Interviewer: The target is a glycosyl transferase family 1 protein from Bacteroidota, or possibly one domain of it.

Target sequence: MTKIILVGPASPLRGGISDFNEALAKSLVEKGFLVEIISFSLQYPKFLFPGKSQNRVEQTEAFNFKIVPIINSINPFSWLRTAKYIKGKNPSKVFIRFWMPFFAPCLGIIGGYLKRKKIPVFGIVDNAIAHEKRLGDTMLVNYFLNKCDSHFTLSEKVKKDIKKINNRVSVESLFHPIYNTYNKITDKASALKSLNLKEGKYILFFGLIRKYKGLDLAIRAMSNKLIVEKNIKLIIAGEFYDSEKKYKDLIRDLSLKNIIIYNQFIENKQVPDFFSVSNLVILPYTSATQSGVTQLAMYYKKPMLVTNVGGLPEIIDHKKDGYISSTNPEEMSKYILDYFSQDNKEMEMSSAISIKQDSYSWDNFVKKIIN

Starting minibinder: LREIFDDLFSYFSRFADKDDRRDARDFFQFLRETDDPIDLLAVLYAFLQYLRHNRRFFRRFFR

Modelled complex:
Amino acid sequence: MTKIILVGPASPLRGGISDFNEALAKSLVEKGFLVEIISFSLQYPKFLFPGKSQNRVEQTEAFNFKIVPIINSINPFSWLRTAKYIKGKNPSKVFIRFWMPFFAPCLGIIGGYLKRKKIPVFGIVDNAIAHEKRLGDTMLVNYFLNKCDSHFTLSEKVKKDIKKINNRVSVESLFHPIYNTYNKITDKASALKSLNLKEGKYILFFGLIRKYKGLDLAIRAMSNKLIVEKNIKLIIAGEFYDSEKKYKDLIRDLSLKNIIIYNQFIENKQVPDFFSVSNLVILPYTSATQSGVTQLAMYYKKPMLVTNVGGLPEIIDHKKDGYISSTNPEEMSKYILDYFSQDNKEMEMSSAISIKQDSYSWDNFVKKIIN
Amino acid sequence: LREIFDDLFSYFSRFADKDDRRDARDFFQFLRETDDPIDLLAVLYAFLQYLRHNRRFFRRFFR
């Protein structure tokens, strides 16, 4: 039986990278591989993570693969120990997850050791250029890139970023697989009751509200006279990172009555209710590489209106399963009105999303990285 | 150059447990044998981060 090793964070460590690595490991085991995740004993030192716990609040232990938490990100002796442990497992392939220049020495030494021992080593790269550039980040990224045989990215944007740093490395752009581990959608009537909403036409803005997510653009789009006349409403569901005052001031200044705010942490069991009541999901981001909200929308087969920034448009076939807009609120209003112009648009676009989901499956992702 | 590695090993041996001392010997041998000089810079970077993380411990012992 072929053995695959994944290097990167996993349970109990929190974050989207840990979630990804666990989902990948599960899919590999289902395909008949022996899998171990080699994870961190210390992922982030306190000077890089001044917050509280790096661990998940909710923990699950039902894994069909082993997690080995032995990498100390700042102890170089642990890196060679880790590399020797991996070598001793005699894996057919090693995939190293890379998302931050800080990890380049740690993961590069591990990758370089294994590569010298003729073990095939592949990077799975989330980010090549940081949002906040630091001195030496490009050199650190380039060091890691040279320590693998080749690399995979989850978007064309990241592949282009890698090629700007090092045009000699082999890189294949893939996709972010669609998770299927979310709670099942709730029936619409129950969801409306749970959210204290009447039957209606709803657009969902979901998640932690940050400036780059462009909530102000969505609010301005909702001021369109025809949108108001058609009784189309915007649901804002999530915590405000800074303050909701500026958004409430904007709503007041535009005299809008079609905005509904749930300023709270949205628990996993509530998430299906918000998607169930909503006809369309809006991501009016001004800056992005990827978004977890696209994963939820794809899972729940809800059409999306996204801005043409970063990797957001890569998942959308414009006017077939969603909309790609500029950051101009008037253009967003036009697509909202187009969407609600016919009662069957949601069903048609949802059907198109269902057909597309086979292309974005974990099975297809595994086939591409193994071959 | 060998003397520098021996001094570093001796230094870490005073504060490391048995497993870390064995790993340190192997690690410094790896550094002597590497054909990529940038590996040394990566290790130096990490050593500085290690000291930054553990600075409170060293200050207590050298005050």

Designer: All structures and outcomes here are computer predictions, and real binding may differ.

Interviewer: The first candidate has Q49N, in the binder's third helix. What happens?

Designer: The modelled interaction is essentially unchanged. Asparagine keeps glutamine's amide on a shorter side chain. Neither design has a reliable placement on the target, so the starting sequence remains the current lead.

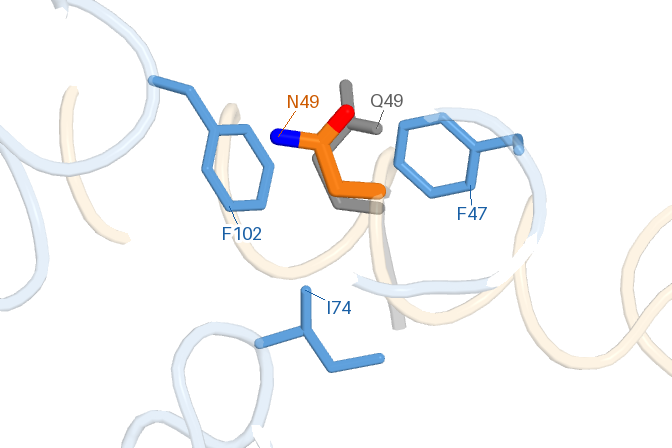
Binder replacement Q49N with target F47, I74 and F102; in the close-ups, old side chains are gray, new ones orange and target residues blue. The close-ups each come from a single predicted structure, whose polar contacts are dashed; the discussion ignores those that don't recur across predictions.

Interviewer: What about D23E with D26R, in the second helix?

Designer: Together they weaken the modelled interaction and are dropped. One lengthens an acidic side chain and the other reverses a charge, but with the placement still uncertain, no contact explains the loss.

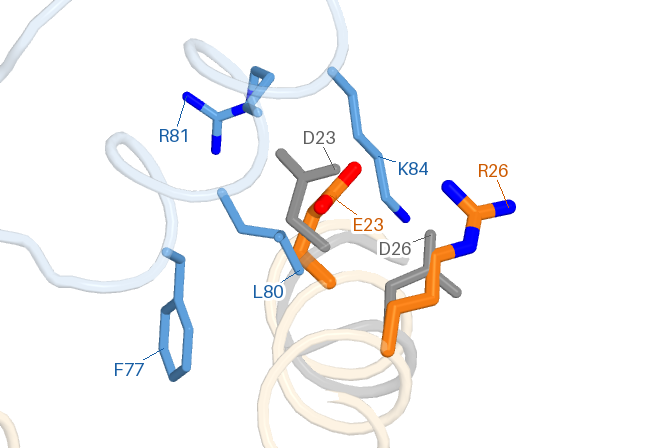
Binder replacements D23E and D26R with target F77, L80, R81 and K84.

Interviewer: And Y45A, in the third helix?

Designer: The modelled interaction stays about level. Removing the aromatic ring leaves the binder's position unresolved, so this says little about what the site prefers. Y45 stays.

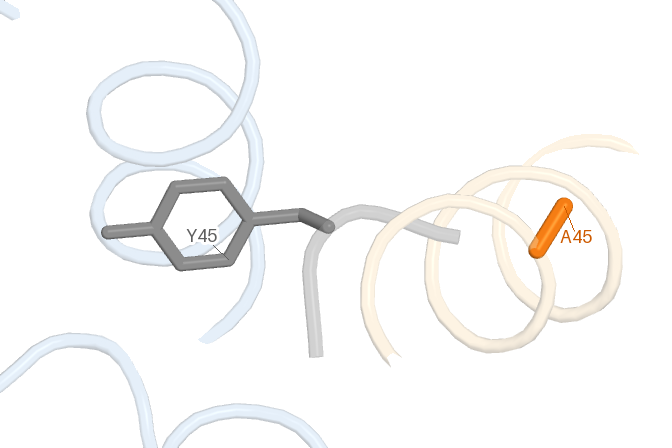
Binder replacement Y45A, with the old binder laid onto the new pose and no target residue close enough to draw.

Interviewer: Suppose that helix takes A42V, Q49K and Y50F together?

Designer: There is no real change in the modelled interaction. The set adds a small branched side chain and a positive charge and removes a hydroxyl, without settling the binder anywhere. None is kept.

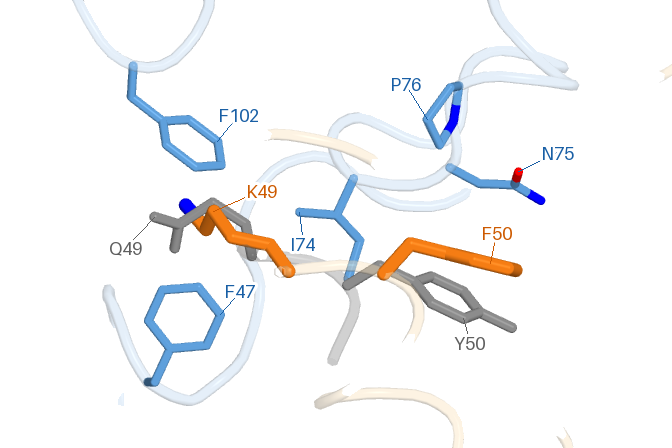
Binder replacements Y50F and Q49K with target F47, I74, N75, P76 and F102.

Interviewer: What does D23E do alone?

Designer: The modelled interaction holds about steady, still without a dependable pose, and the current lead stands. The earlier loss therefore probably comes from D26R or from the pairing.

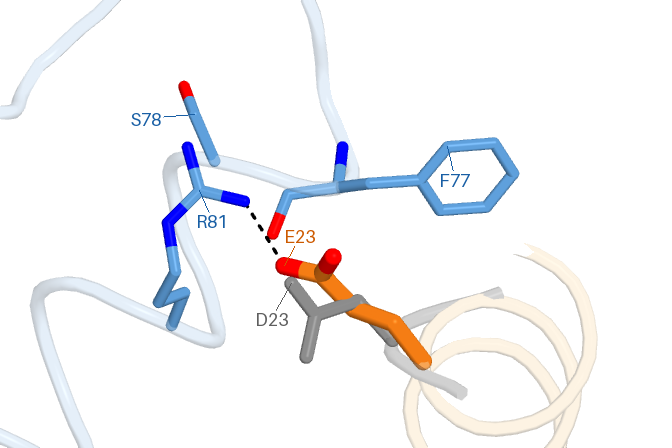
Binder replacement D23E with target F77, S78 and R81.

Interviewer: How about F30I in the second helix, D36N in the following loop and V43F in the third helix?

Designer: That candidate has a weaker modelled interaction and is discarded. It removes one ring, neutralizes an acid and adds a ring elsewhere. With no trustworthy contacts before or after, I cannot single out a cause.

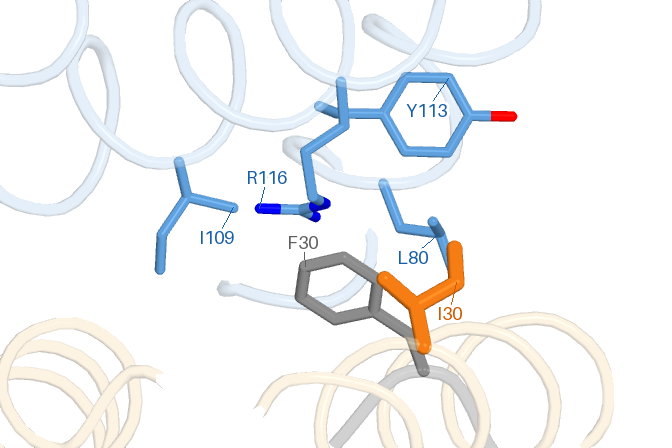
Binder replacement F30I with target L80, I109, Y113 and R116.

Interviewer: And I38V with A42D, both in the third helix?

Designer: The modelled interaction is much the same. Trimming one hydrophobic side chain and adding an acid still gives no clear docking position, so neither carries forward.

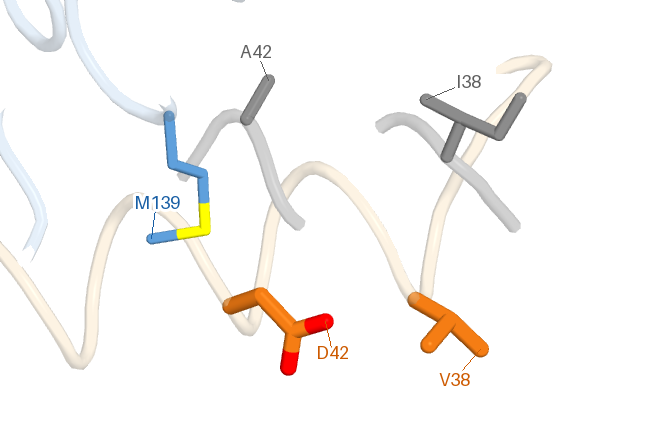
Binder replacements A42D and I38V with target M139, the old binder laid onto the new pose.

Interviewer: What comes of A42I with H53R, in the same helix?

Designer: The modelled interaction gets stronger, and a credible pose now appears. Binder I42 packs against target P105 and Y143, a plausible fit for a larger hydrophobic side chain. Binder R53 lies against target I74, in a loop, and hydrogen bonds to its backbone, which suits arginine's long reach and donor groups. Either replacement or both could be responsible. This becomes the current lead.

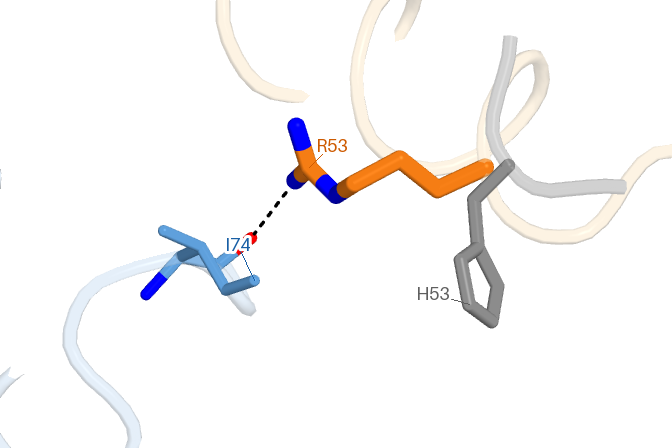
Binder replacement H53R with target I74, the old binder laid onto the new pose.

Interviewer: From there, what does I38A do?

Designer: It leaves the modelled interaction about where it is. Alanine still touches target Y143, as isoleucine does, though binder A46 loses its contact with target P76. The extra bulk at binder position 38 seems dispensable, but the current lead keeps I38.

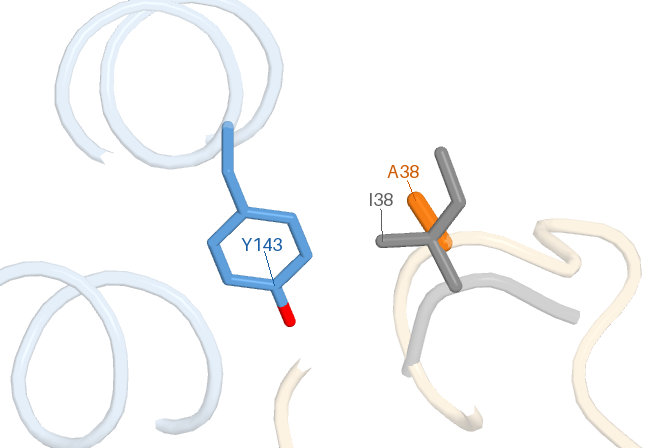
Binder replacement I38A with target Y143.

Interviewer: And its neighbor, with D39L?

Designer: The modelled interaction becomes far weaker, and the pose is no longer reliable. In the current lead, binder D39 forms salt bridges with target R116 and K147, hydrogen bonds to Y143 and rests against I109. Leucine is similar in shape but can make none of those polar bonds, which probably explains the loss. D39 stays.

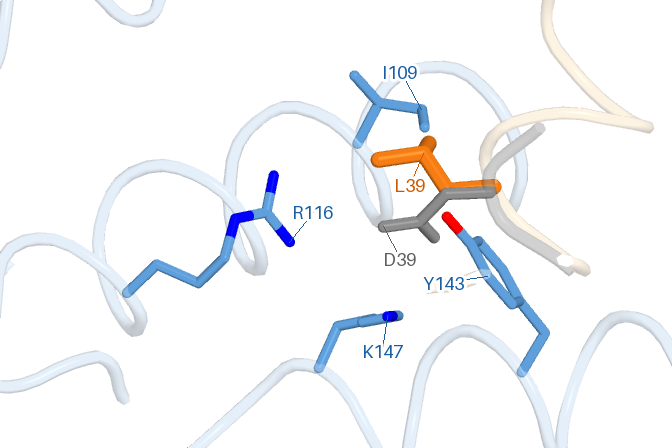
Binder replacement D39L with target I109, R116, Y143 and K147, the variant laid onto the earlier design's pose.

Interviewer: What about V43L, a turn further along?

Designer: This makes the modelled interaction much stronger. Binder V43 contacts only target I109, whereas leucine reaches both I109 and W79. The longer side chain likely fills this hydrophobic patch better, and leucine also suits a helix better than valine. Binder F30 loses its own contact with target I109, but the candidate still becomes the current lead.

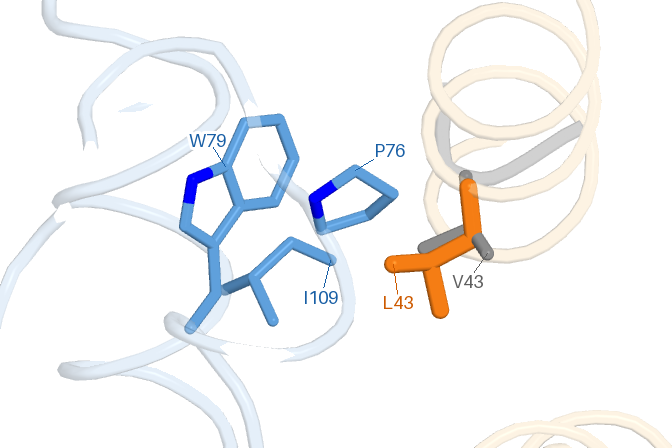
Binder replacement V43L with target P76, W79 and I109.

Interviewer: How does F12M fare, in the first helix?

Designer: The modelled interaction weakens. Binder F12 packs against target F77, while methionine only grazes it. A broad, rigid ring seems to cover that aromatic side chain better than a flexible chain does, so F12 is retained.

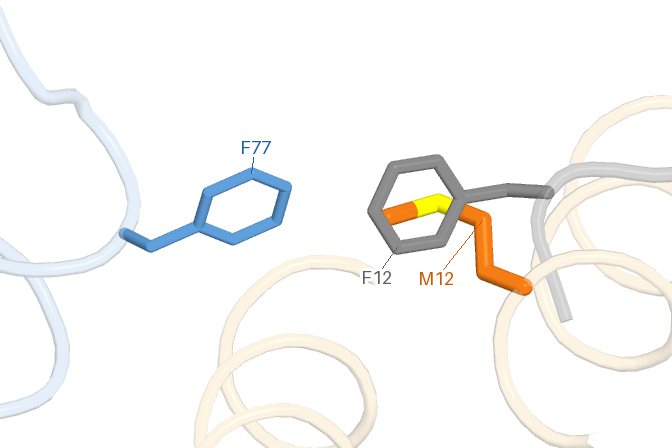
Binder replacement F12M with target F77.

Interviewer: And R32A, in the second helix?

Designer: It makes no appreciable difference to the modelled interaction. Neither side chain has a lasting contact with the target, which fits that result. The current lead keeps R32.

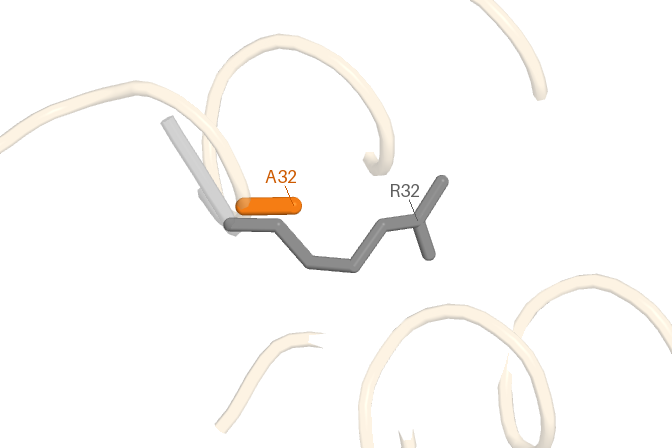
Binder replacement R32A, with no target residue close enough to draw.

Interviewer: What happens with F9L, D20E and I38A, one in each helix?

Designer: The modelled interaction strengthens, and all three are kept. Binder position 9 has no consistent target contact either way, E20 gives up D20's faint touch on target F77, and A38 still meets target Y143. Elsewhere, binder E33 gains a backbone hydrogen bond with target R116. That may help, but the contacts at the replaced positions do not explain the gain. I38A alone is neutral on an earlier lead, and no single replacement can be credited here.

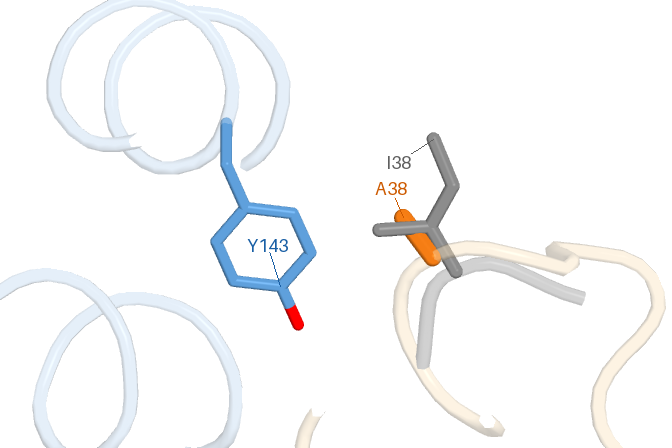
Binder replacement I38A with target Y143.

Interviewer: Which design is best overall?

Designer: That last candidate, carrying F9L, D20E, I38A, A42I, V43L and H53R. Its modelled interaction is far stronger than the starting design's, and its interface is predicted with confidence.

Final sequence: LREIFDDLLSYFSRFADKDERRDARDFFQFLRETDDPADLLILLYAFLQYLRRNRRFFRRFFR

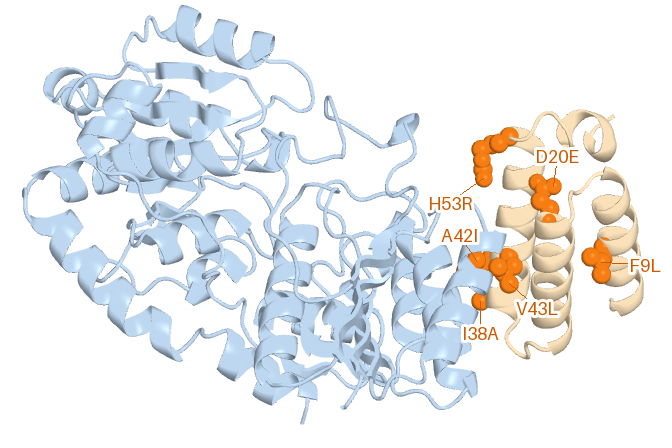
The whole final complex, with the target pale blue, the binder pale orange and side chains that differ from the start as orange spheres.

Interviewer: So what does this target want from a binder?

Designer: The predictions favor hydrophobic packing on a mostly helical site, flanked by acids that meet the target's positive charges. The clearest evidence supports leucine at binder position 43 against target W79 and I109, aspartate at 39 bonding to target Y143 and K147, and phenylalanine at 12 against target F77. Binder I42, on target P105, I109 and Y143, and R53, at the backbone of target I74, are favored as a pair.

Other support comes mainly from the final pose. Binder F27, F47 and Y50 join the aromatic cluster around target F77, F30 covers target L80 and Y113, and small A46 sits against target P76 and W79. Binder D23, D26 and D36 pair with target R81, K84 and K147, respectively.

Alanine appears sufficient at binder positions 32 and 38. The predictions argue against trading the acid at 39 for a hydrophobic side chain, losing the ring at 12 or shortening 43 to valine and, more tentatively, against a positive charge at 26, facing target K84.